Biochemist: Which surface does this binder cover? The target is a MoaD/ThiS family protein from a Paracoccaceae bacterium, and the binder is an antibody Fv, with H: marking its heavy chain and L: its light chain. Residues are numbered sequentially along each chain, not by an antibody scheme.
Target sequence: MANVYLWSGVRALVDEENPLKIDGGNLEELLDNLIISYPNLKAIIQEGVSFSVDNKLVMSSTVERIKENSEVYIFQKISGG
Starting binder, heavy then light chain: VH: QVQLQQSDAELVKPGASVKISCKASGYTSTHHRMHWAKQKPEQGLEWIGYINPESGKTKYNEKFKGKATLTADKSSSTAYMQLNSLTSEDSAVYFCKRGGQNHWGQGTTLTVSS VL: DIQMTQSPASLSVSVGETVTITCRASENIENTLAWYQQKQGKSPQLLVYAASNLADGVPSRFSGSGSGTQYSLKINSLQSEDFGSYYCQHSDYDSWTFGGGTRLEIK

Structural biologist: It covers two helical stretches and the loops beside them. The target's Asp15, Glu16 and Glu17 form an acidic patch, with Arg11 and Ala12 on one side and Ile36, Ser37, Tyr38 and Asn40 close by. The heavy chain meets most of the acids: H:Arg33 forms salt bridges with Asp15 and Glu17, and H:Lys57 forms another with Glu17. The light chain touches Arg11, Ala12 and Asn40. Structures and binding effects alike are computed; they are plausible, but nobody has measured them.

Biochemist: The first round makes two replacements in CDR-H1, H:p.His31Gly and H:p.His32Trp. Weaker or stronger: the binder with both?

Structural biologist: Weaker, by a large predicted margin, so the baseline stays. Before the change, H:His31 rests against the target's Lys21, while H:His32 hydrogen-bonds to Glu16 and Tyr38. The model cannot place the variant reliably, so its new contacts are unreadable. A likely reason is that glycine has no side chain to offer, and tryptophan is bulkier and less polar than histidine.

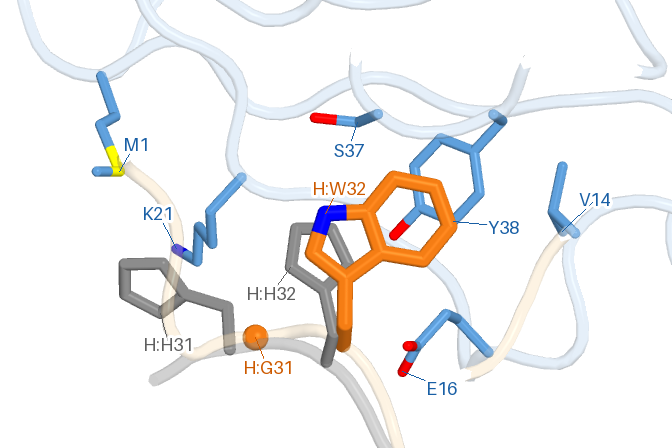
H:p.His31Gly and H:p.His32Trp near the target's Glu16, Lys21 and Tyr38, with old side chains gray, new ones orange and target residues blue; the variant is laid onto the earlier design's pose. Throughout, dashed lines are the polar contacts of just the one model drawn; some don't hold up in repeat predictions, and the text doesn't count them.

Biochemist: Next come H:p.Arg33Pro in CDR-H1 and H:p.Gly99Pro in CDR-H3. Verdict on the pair?

Structural biologist: Detrimental, and strongly so in the prediction; the baseline is unchanged. H:Arg33 holds Asp15 and Glu17 through salt bridges, and its backbone hydrogen-bonds to Glu16. H:Gly99 only grazes Val14, Asp15, Glu16 and Tyr38. The variant again has no trustworthy placement. Proline carries no charge, so losing the salt bridges probably contributes, though the share due to position 99 is unknown.

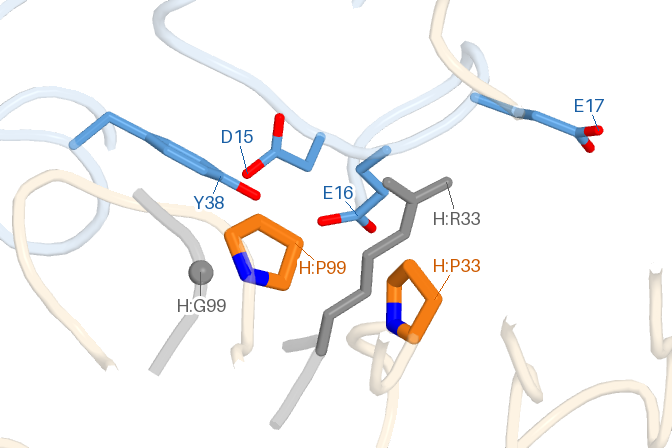
H:p.Arg33Pro and H:p.Gly99Pro beside the target's Asp15, Glu16, Glu17 and Tyr38.

Biochemist: Claim: the variant with H:p.Arg33His in CDR-H1 and H:p.Gly100Asn in CDR-H3 binds the target about as well as the baseline. True or false?

Structural biologist: False; the variant is predicted to bind much worse, and the baseline stands. The same arginine contacts with the acidic patch are at stake. H:Gly100 makes only light contacts, spread from Leu13 to Asp15 and from Ser37 to Pro39. The variant's pose is too uncertain to interpret. Histidine is shorter than arginine and often uncharged, which makes it a doubtful partner for these acids.

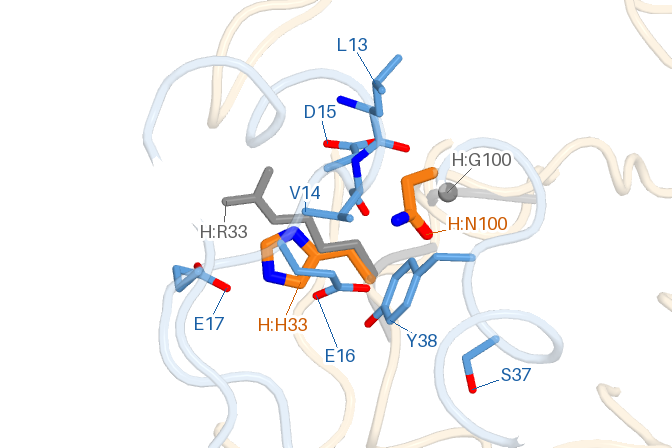
H:p.Arg33His and H:p.Gly100Asn near the target's Asp15, Glu17, Ser37 and Tyr38, with the variant laid onto the earlier design's pose.

Biochemist: Now the light chain: L:p.Asn53Tyr in CDR-L2 with L:p.Tyr93Asp in CDR-L3. Weaker or stronger?

Structural biologist: Stronger, as modelled, and both replacements enter the baseline. L:Asn53 had no steady contact; L:Tyr53 lies against Ala43, Ile44 and Glu47 and hydrogen-bonds to Glu47. L:Tyr93 rested on Arg11, whereas L:Asp93 forms a salt bridge with it. Opposite charges at Arg11 and a larger side chain at position 53 plausibly help, but this round cannot divide the credit.

The heavy chain adjusts too. H:His32 exchanges its hydrogen bonds to Glu16 and Tyr38 for one to the backbone of Ser37, and H:Arg33 loses its backbone hydrogen bond to Glu16.

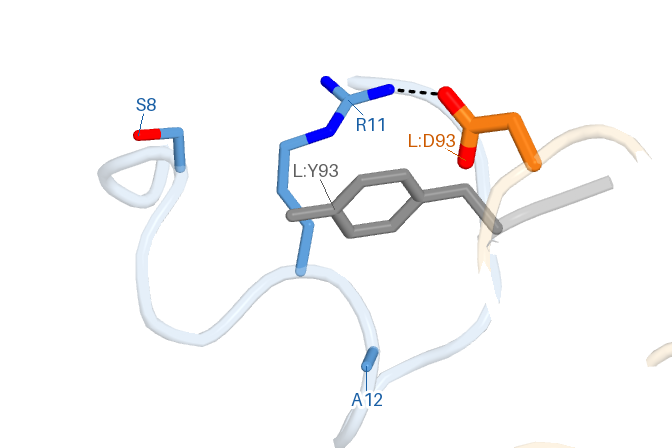
L:p.Tyr93Asp near the target's Ser8, Arg11 and Ala12.

Biochemist: The next round joins H:p.His32Pro in CDR-H1 to L:p.Tyr53Ile in CDR-L2. Verdict?

Structural biologist: Detrimental, according to the prediction, so neither is kept. H:His32 gives up its hydrogen bond to the Ser37 backbone and its contact with Tyr38; H:Pro32 sits against Glu16 instead. L:Ile53 keeps only a light touch on Ala43 and Ile44 and loses Glu47 altogether. Contact between H:His31 and Lys21 goes as well. Neither new side chain can form the hydrogen bond its predecessor made, which may explain the loss without saying which change matters more.

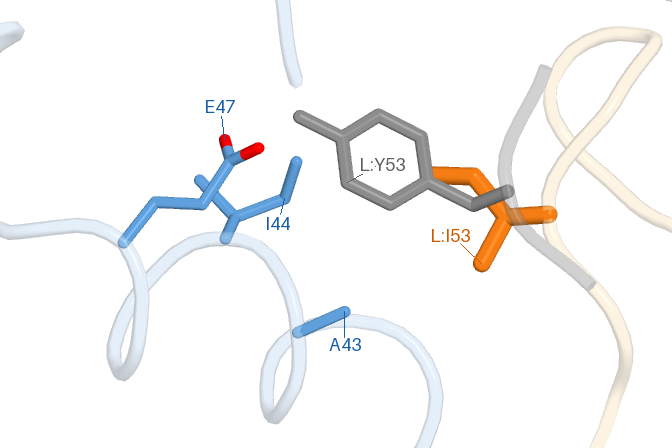
L:p.Tyr53Ile beside the target's Ala43, Ile44 and Glu47.

Biochemist: Claim: with H:p.His32Phe and H:p.Arg33His, neighbors in CDR-H1, the variant and the baseline bind about equally. True or false?

Structural biologist: False; the variant is expected to bind far worse, and the baseline remains. In the baseline, H:His32 reaches the Ser37 backbone and lies against Ser37 and Tyr38, while H:Arg33 forms a salt bridge with Asp15. The variant cannot be placed with confidence. Phenylalanine cannot hydrogen-bond through its side chain, and histidine is a weaker source of positive charge than arginine, so either change could hurt.

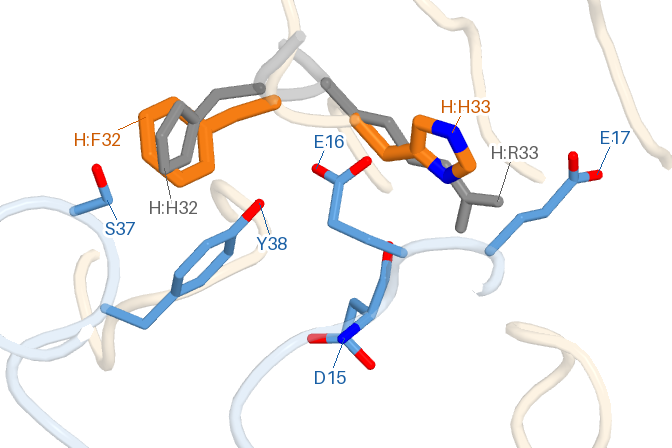
H:p.His32Phe and H:p.Arg33His near the target's Asp15, Glu16, Ser37 and Tyr38.

Biochemist: In CDR-H3, take H:p.Gly100Asn with H:p.Gln101Leu. Weaker or stronger?

Structural biologist: Weaker in the prediction; the baseline keeps both original residues. H:Asn100 does gain something: a hydrogen bond to the Ser37 backbone and contact with Tyr38. But H:Gln101 had its own hydrogen bond to that backbone, and H:Leu101 has no steady contact. H:His32 also loses its bond to Ser37, and H:His31 leaves Lys21. On balance, one polar contact is gained and others vanish, which fits the result.

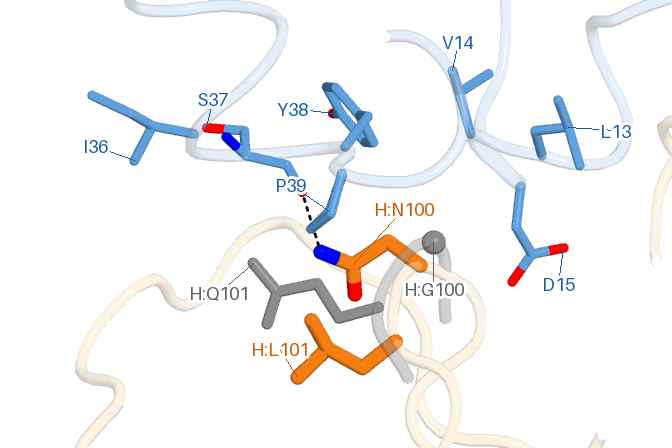
H:p.Gly100Asn and H:p.Gln101Leu near the target's Asp15, Ile36, Ser37 and Tyr38.

Biochemist: This round pairs H:p.His32Gln in CDR-H1 with L:p.Asp94Asn in CDR-L3. Verdict?

Structural biologist: Beneficial, the model predicts, and both join the baseline. H:Gln32 stays against Tyr38 but now hydrogen-bonds to the backbone of Val14 rather than Ser37. Position L:94 has no steady target contact before or after. The whole pose shifts: the backbones of H:Arg33 and Asp15 pair, and L:Glu30 hydrogen-bonds to Ser8.

There are costs. H:Arg33 comes close to the like-charged Arg11, H:His31 leaves Lys21, and L:Thr32 leaves Ala12. Glutamine's polar side chain suits its new role, but the two replacements came together, so the gain cannot be assigned to it alone.

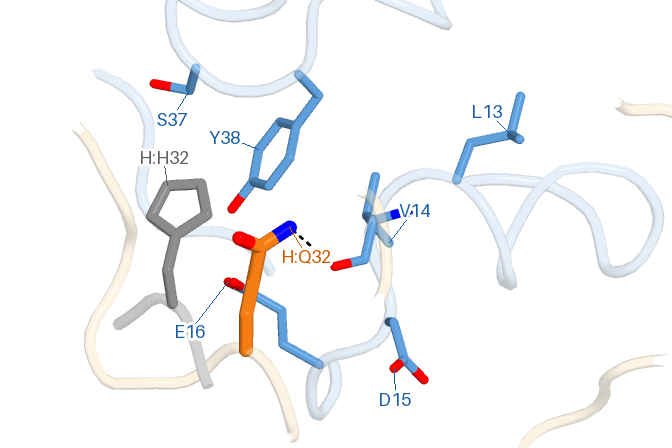
H:p.His32Gln near the target's Val14, Glu16, Ser37 and Tyr38.

Biochemist: Claim: the variant with H:p.Gly100Pro in CDR-H3 and L:p.Ser91Trp in CDR-L3 matches the baseline in binding. True or false?

Structural biologist: False; the variant is modelled as binding much worse, and the baseline is kept. Both positions actually gain contact: H:Pro100 with Leu13 and Asp15, L:Trp91 with Ala12 and Leu13. Elsewhere, H:Asn102 loses its hydrogen bond to Asn40, L:Glu30 loses the one to Ser8, and H:His31 leaves Glu16. The added bulk may cost more polar contact than it repays.

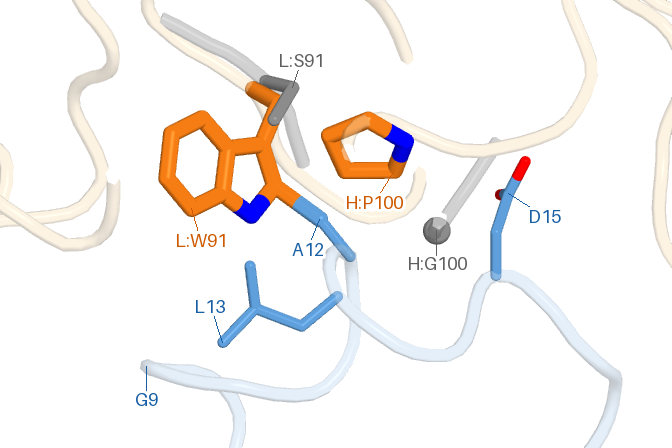
H:p.Gly100Pro and L:p.Ser91Trp near the target's Ala12, Leu13 and Asp15, with the old binder laid onto the new pose.

Biochemist: A single replacement in CDR-H2 now, H:p.Asn52Asp. Weaker or stronger?

Structural biologist: Neither; the two are predicted to bind about equally, and asparagine stays in the baseline. Both side chains touch Glu17 only lightly. A negative charge near a glutamate sounds unwelcome, but contact this slight probably gives it little influence.

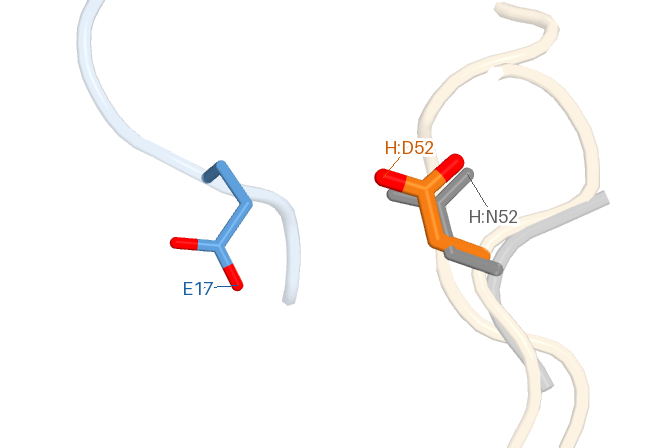
H:p.Asn52Asp near the target's Glu17.

Biochemist: Another single one, in CDR-H1: H:p.Ser29Val. Verdict?

Structural biologist: Detrimental, with a large predicted loss, so serine stays. H:Ser29 hydrogen-bonds to Glu16; H:Val29 has no steady contact. H:Gln32 also loses its bond to the Val14 backbone. H:His35 gains contact with Asp15, and H:Arg33 moves away from Arg11, yet neither compensates. Valine has no polar group to offer Glu16, and since nothing else was replaced, the loss traces to this position.

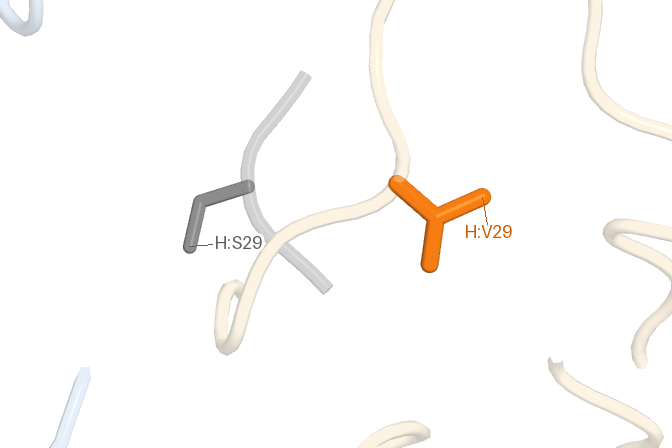
H:p.Ser29Val, with the old binder laid onto the new pose and no target residue near enough to be drawn.

Biochemist: Claim: replacing two aromatic residues, H:p.His35Phe in CDR-H1 and H:p.Tyr50Phe in CDR-H2, leaves binding about equal to the baseline. True or false?

Structural biologist: False; the variant is predicted to bind worse, and the baseline holds. H:His35 hydrogen-bonds to Asp15, while H:Phe35 merely lies against it. H:Tyr50 had a slight touch on Glu17, which disappears. The pose shifts, bringing H:Tyr27 to Ile36 and H:His31 to Met1 and Lys21, but H:Gln32 loses the Val14 backbone. Phenylalanine's nonpolar ring is a poor substitute beside an acid, a reasonable though unisolated explanation.

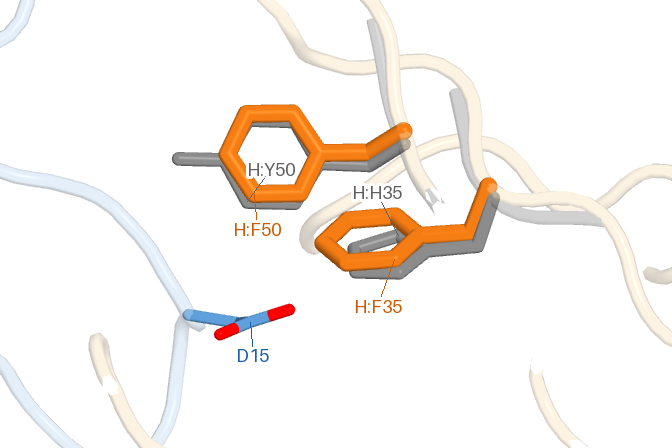
H:p.His35Phe and H:p.Tyr50Phe near the target's Asp15, with the old binder laid onto the new pose.

Biochemist: Consider H:p.Asn52Val in CDR-H2 with L:p.Tyr49Ser, a framework position. Weaker or stronger?

Structural biologist: Weaker, by the model's estimate; the baseline does not change. L:Tyr49 lies against Leu13 and Asn40 and hydrogen-bonds to the Asn40 backbone. L:Ser49 retains only a faint touch on Leu13. H:Val52 loses the light contact with Glu17, and H:Arg33 loses its salt bridge there. Serine is probably too small to cover what tyrosine covered, though valine's part remains open.

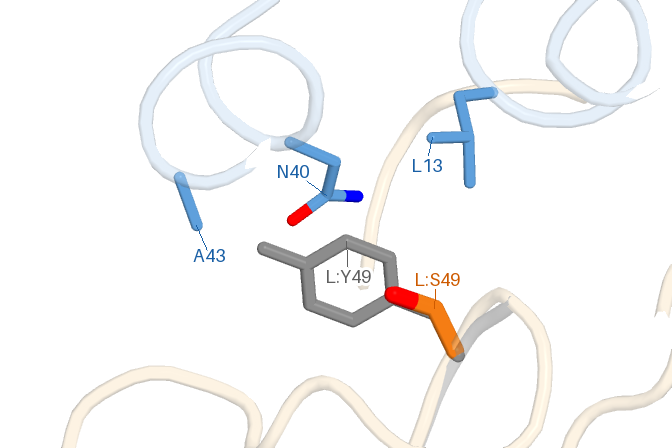
L:p.Tyr49Ser near the target's Leu13, Asn40 and Ala43.

Biochemist: One small replacement in CDR-L1, L:p.Thr32Ser. Verdict?

Structural biologist: Beneficial, in the prediction, and serine enters the baseline. Both residues rest against Gly9, and no other listed contact changes. Serine is slightly smaller than threonine, but the contacts do not explain the gain.

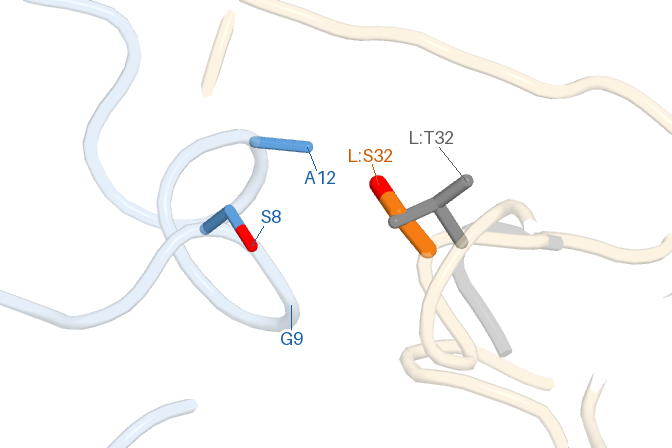
L:p.Thr32Ser near the target's Ser8, Gly9 and Ala12.

Biochemist: Claim: the variant with L:p.Ser32Lys in CDR-L1 and L:p.Asp93Gln in CDR-L3 binds as well as the baseline. True or false?

Structural biologist: False; it is predicted to bind far worse, so serine and aspartate remain. L:Lys32 gives up Gly9 for a faint touch on Ser8. L:Gln93 makes no steady contact, whereas L:Asp93 had a salt bridge with Arg11. The hydrogen bond from L:Glu30 to Ser8 also goes. Neutral glutamine cannot replace aspartate's charge, a likely part of the loss, but the lysine may contribute too.

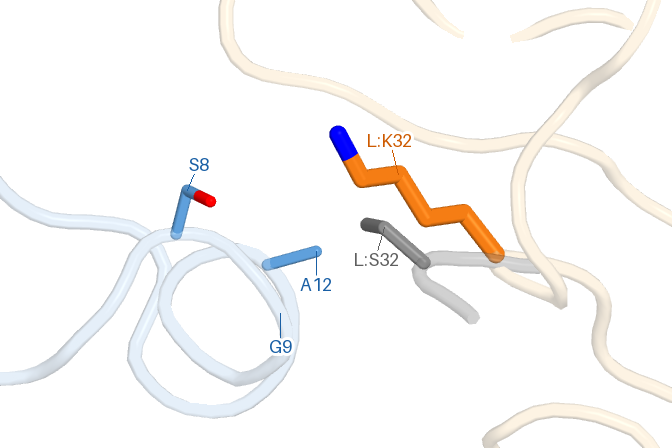
L:p.Ser32Lys near the target's Ser8, Gly9 and Ala12.

Biochemist: Back to CDR-H1 and the framework: H:p.Gln32Asn with L:p.Tyr49Leu. Weaker or stronger?

Structural biologist: Weaker, and the predicted drop is large; the baseline stays. H:Asn32 hydrogen-bonds to Glu16 through both side chain and backbone, but abandons the Val14 backbone and Tyr38. L:Leu49 still covers Leu13 and Asn40 but loses the hydrogen bond to the Asn40 backbone. H:Arg33 also loses its backbone pairing with Asp15. Asparagine is shorter than glutamine and leucine is nonpolar, so both changes are plausible contributors.

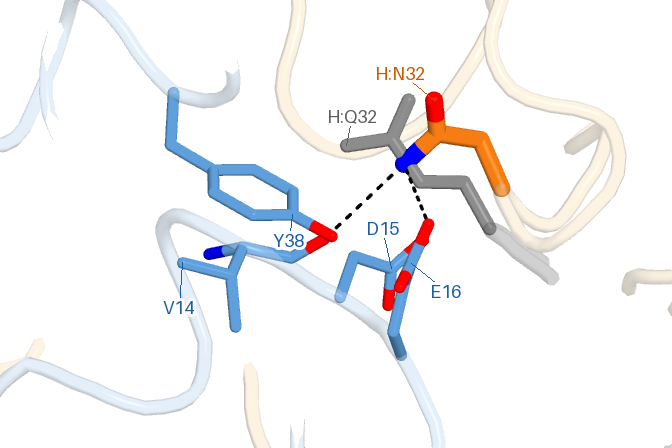
H:p.Gln32Asn near the target's Val14, Asp15, Glu16 and Tyr38.

Biochemist: The same heavy-chain position alone: H:p.Gln32Ile. Verdict?

Structural biologist: Detrimental, again by a large predicted margin, and glutamine is retained. H:Ile32 rests against Glu16, losing both the hydrogen bond to the Val14 backbone and the contact with Tyr38. The backbone pairing of H:Arg33 with Asp15 disappears too. A nonpolar side chain beside an acid is a poor exchange, and here the position is tested by itself.

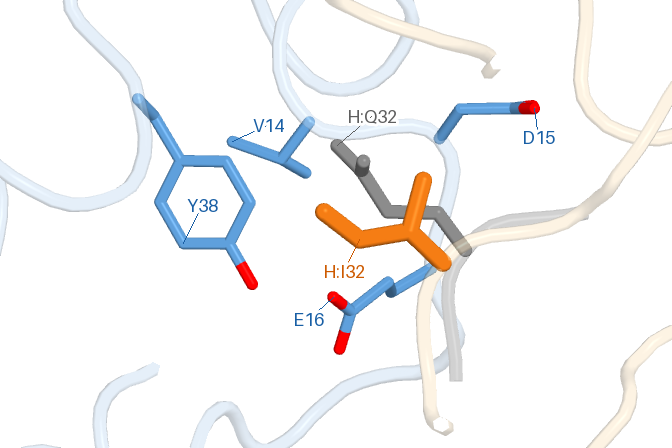
H:p.Gln32Ile near the target's Val14, Asp15, Glu16 and Tyr38.

Biochemist: Claim: with H:p.Tyr27Gln and H:p.Arg33Lys, both in CDR-H1, the variant and the baseline bind about equally. True or false?

Structural biologist: True, about equally, as far as the model can tell; the baseline is not replaced. H:Gln27 loses the hydrogen bond and contact that H:Tyr27 had with Ser37. H:Lys33 keeps the salt bridge and backbone pairing with Asp15 but loses Glu16 and Glu17; it also no longer crowds Arg11. Keeping the positive charge may be what limits the damage, though the two replacements could also offset each other.

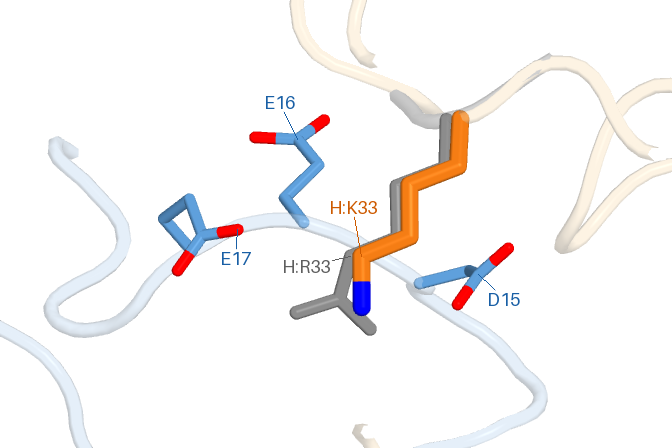
H:p.Arg33Lys near the target's Asp15, Glu16 and Glu17.

Biochemist: So which design finishes as the overall best, and what does it carry?

Structural biologist: It is the baseline left by the serine replacement at L:32, predicted to bind far better than the starting binder. It carries H:Gln32, L:Ser32, L:Tyr53, L:Asp93 and L:Asn94.
Final binder, heavy then light chain: VH: QVQLQQSDAELVKPGASVKISCKASGYTSTHQRMHWAKQKPEQGLEWIGYINPESGKTKYNEKFKGKATLTADKSSSTAYMQLNSLTSEDSAVYFCKRGGQNHWGQGTTLTVSS VL: DIQMTQSPASLSVSVGETVTITCRASENIENSLAWYQQKQGKSPQLLVYAASYLADGVPSRFSGSGSGTQYSLKINSLQSEDFGSYYCQHSDDNSWTFGGGTRLEIK

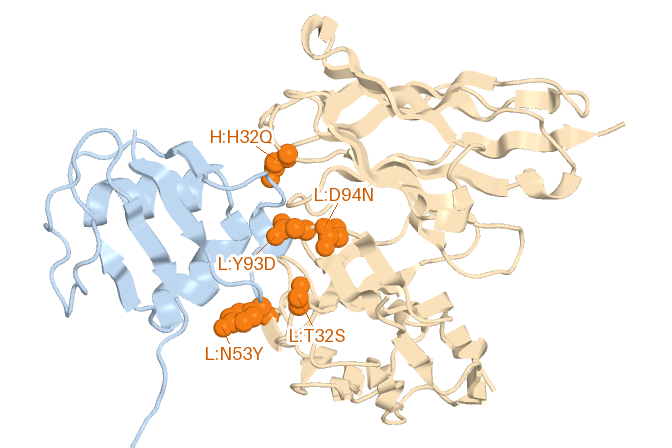
The whole final complex, with the target pale blue, the binder pale orange, and the side chains that differ from the start shown as orange spheres.

Biochemist: What does this target want from a binder?

Structural biologist: The predictions favor matching its charges first. Against Asp15 and its acidic neighbors, position H:33 wants a positive side chain: arginine serves, lysine appears tolerable, and proline and histidine appear only in variants that fall far behind. Against Arg11, an acid at L:93 looks right, though both rounds there included a second replacement.

Next, keep polar groups where CDR-H1 meets the acids. Serine at H:29 is well supported, because valine was tested alone. Glutamine is the best residue seen at H:32; isoleucine fails there on its own, and asparagine's poor showing is shared with L:49. Histidine at H:35 seems preferable to phenylalanine, with less certainty.

On the light chain, tyrosines at L:49 and L:53 combine broad contact with hydrogen bonding, and their substitutes do worse, always in company. A small residue suits L:32, where serine edges out threonine for reasons the contacts do not show.

As for what to avoid, the predictions warn against nonpolar side chains facing the acids, and against adding bulk at H:Gly99, H:Gly100 or L:Ser91, though those were never tested alone. H:52 tolerates aspartate, so it looks like a poor place to seek large gains.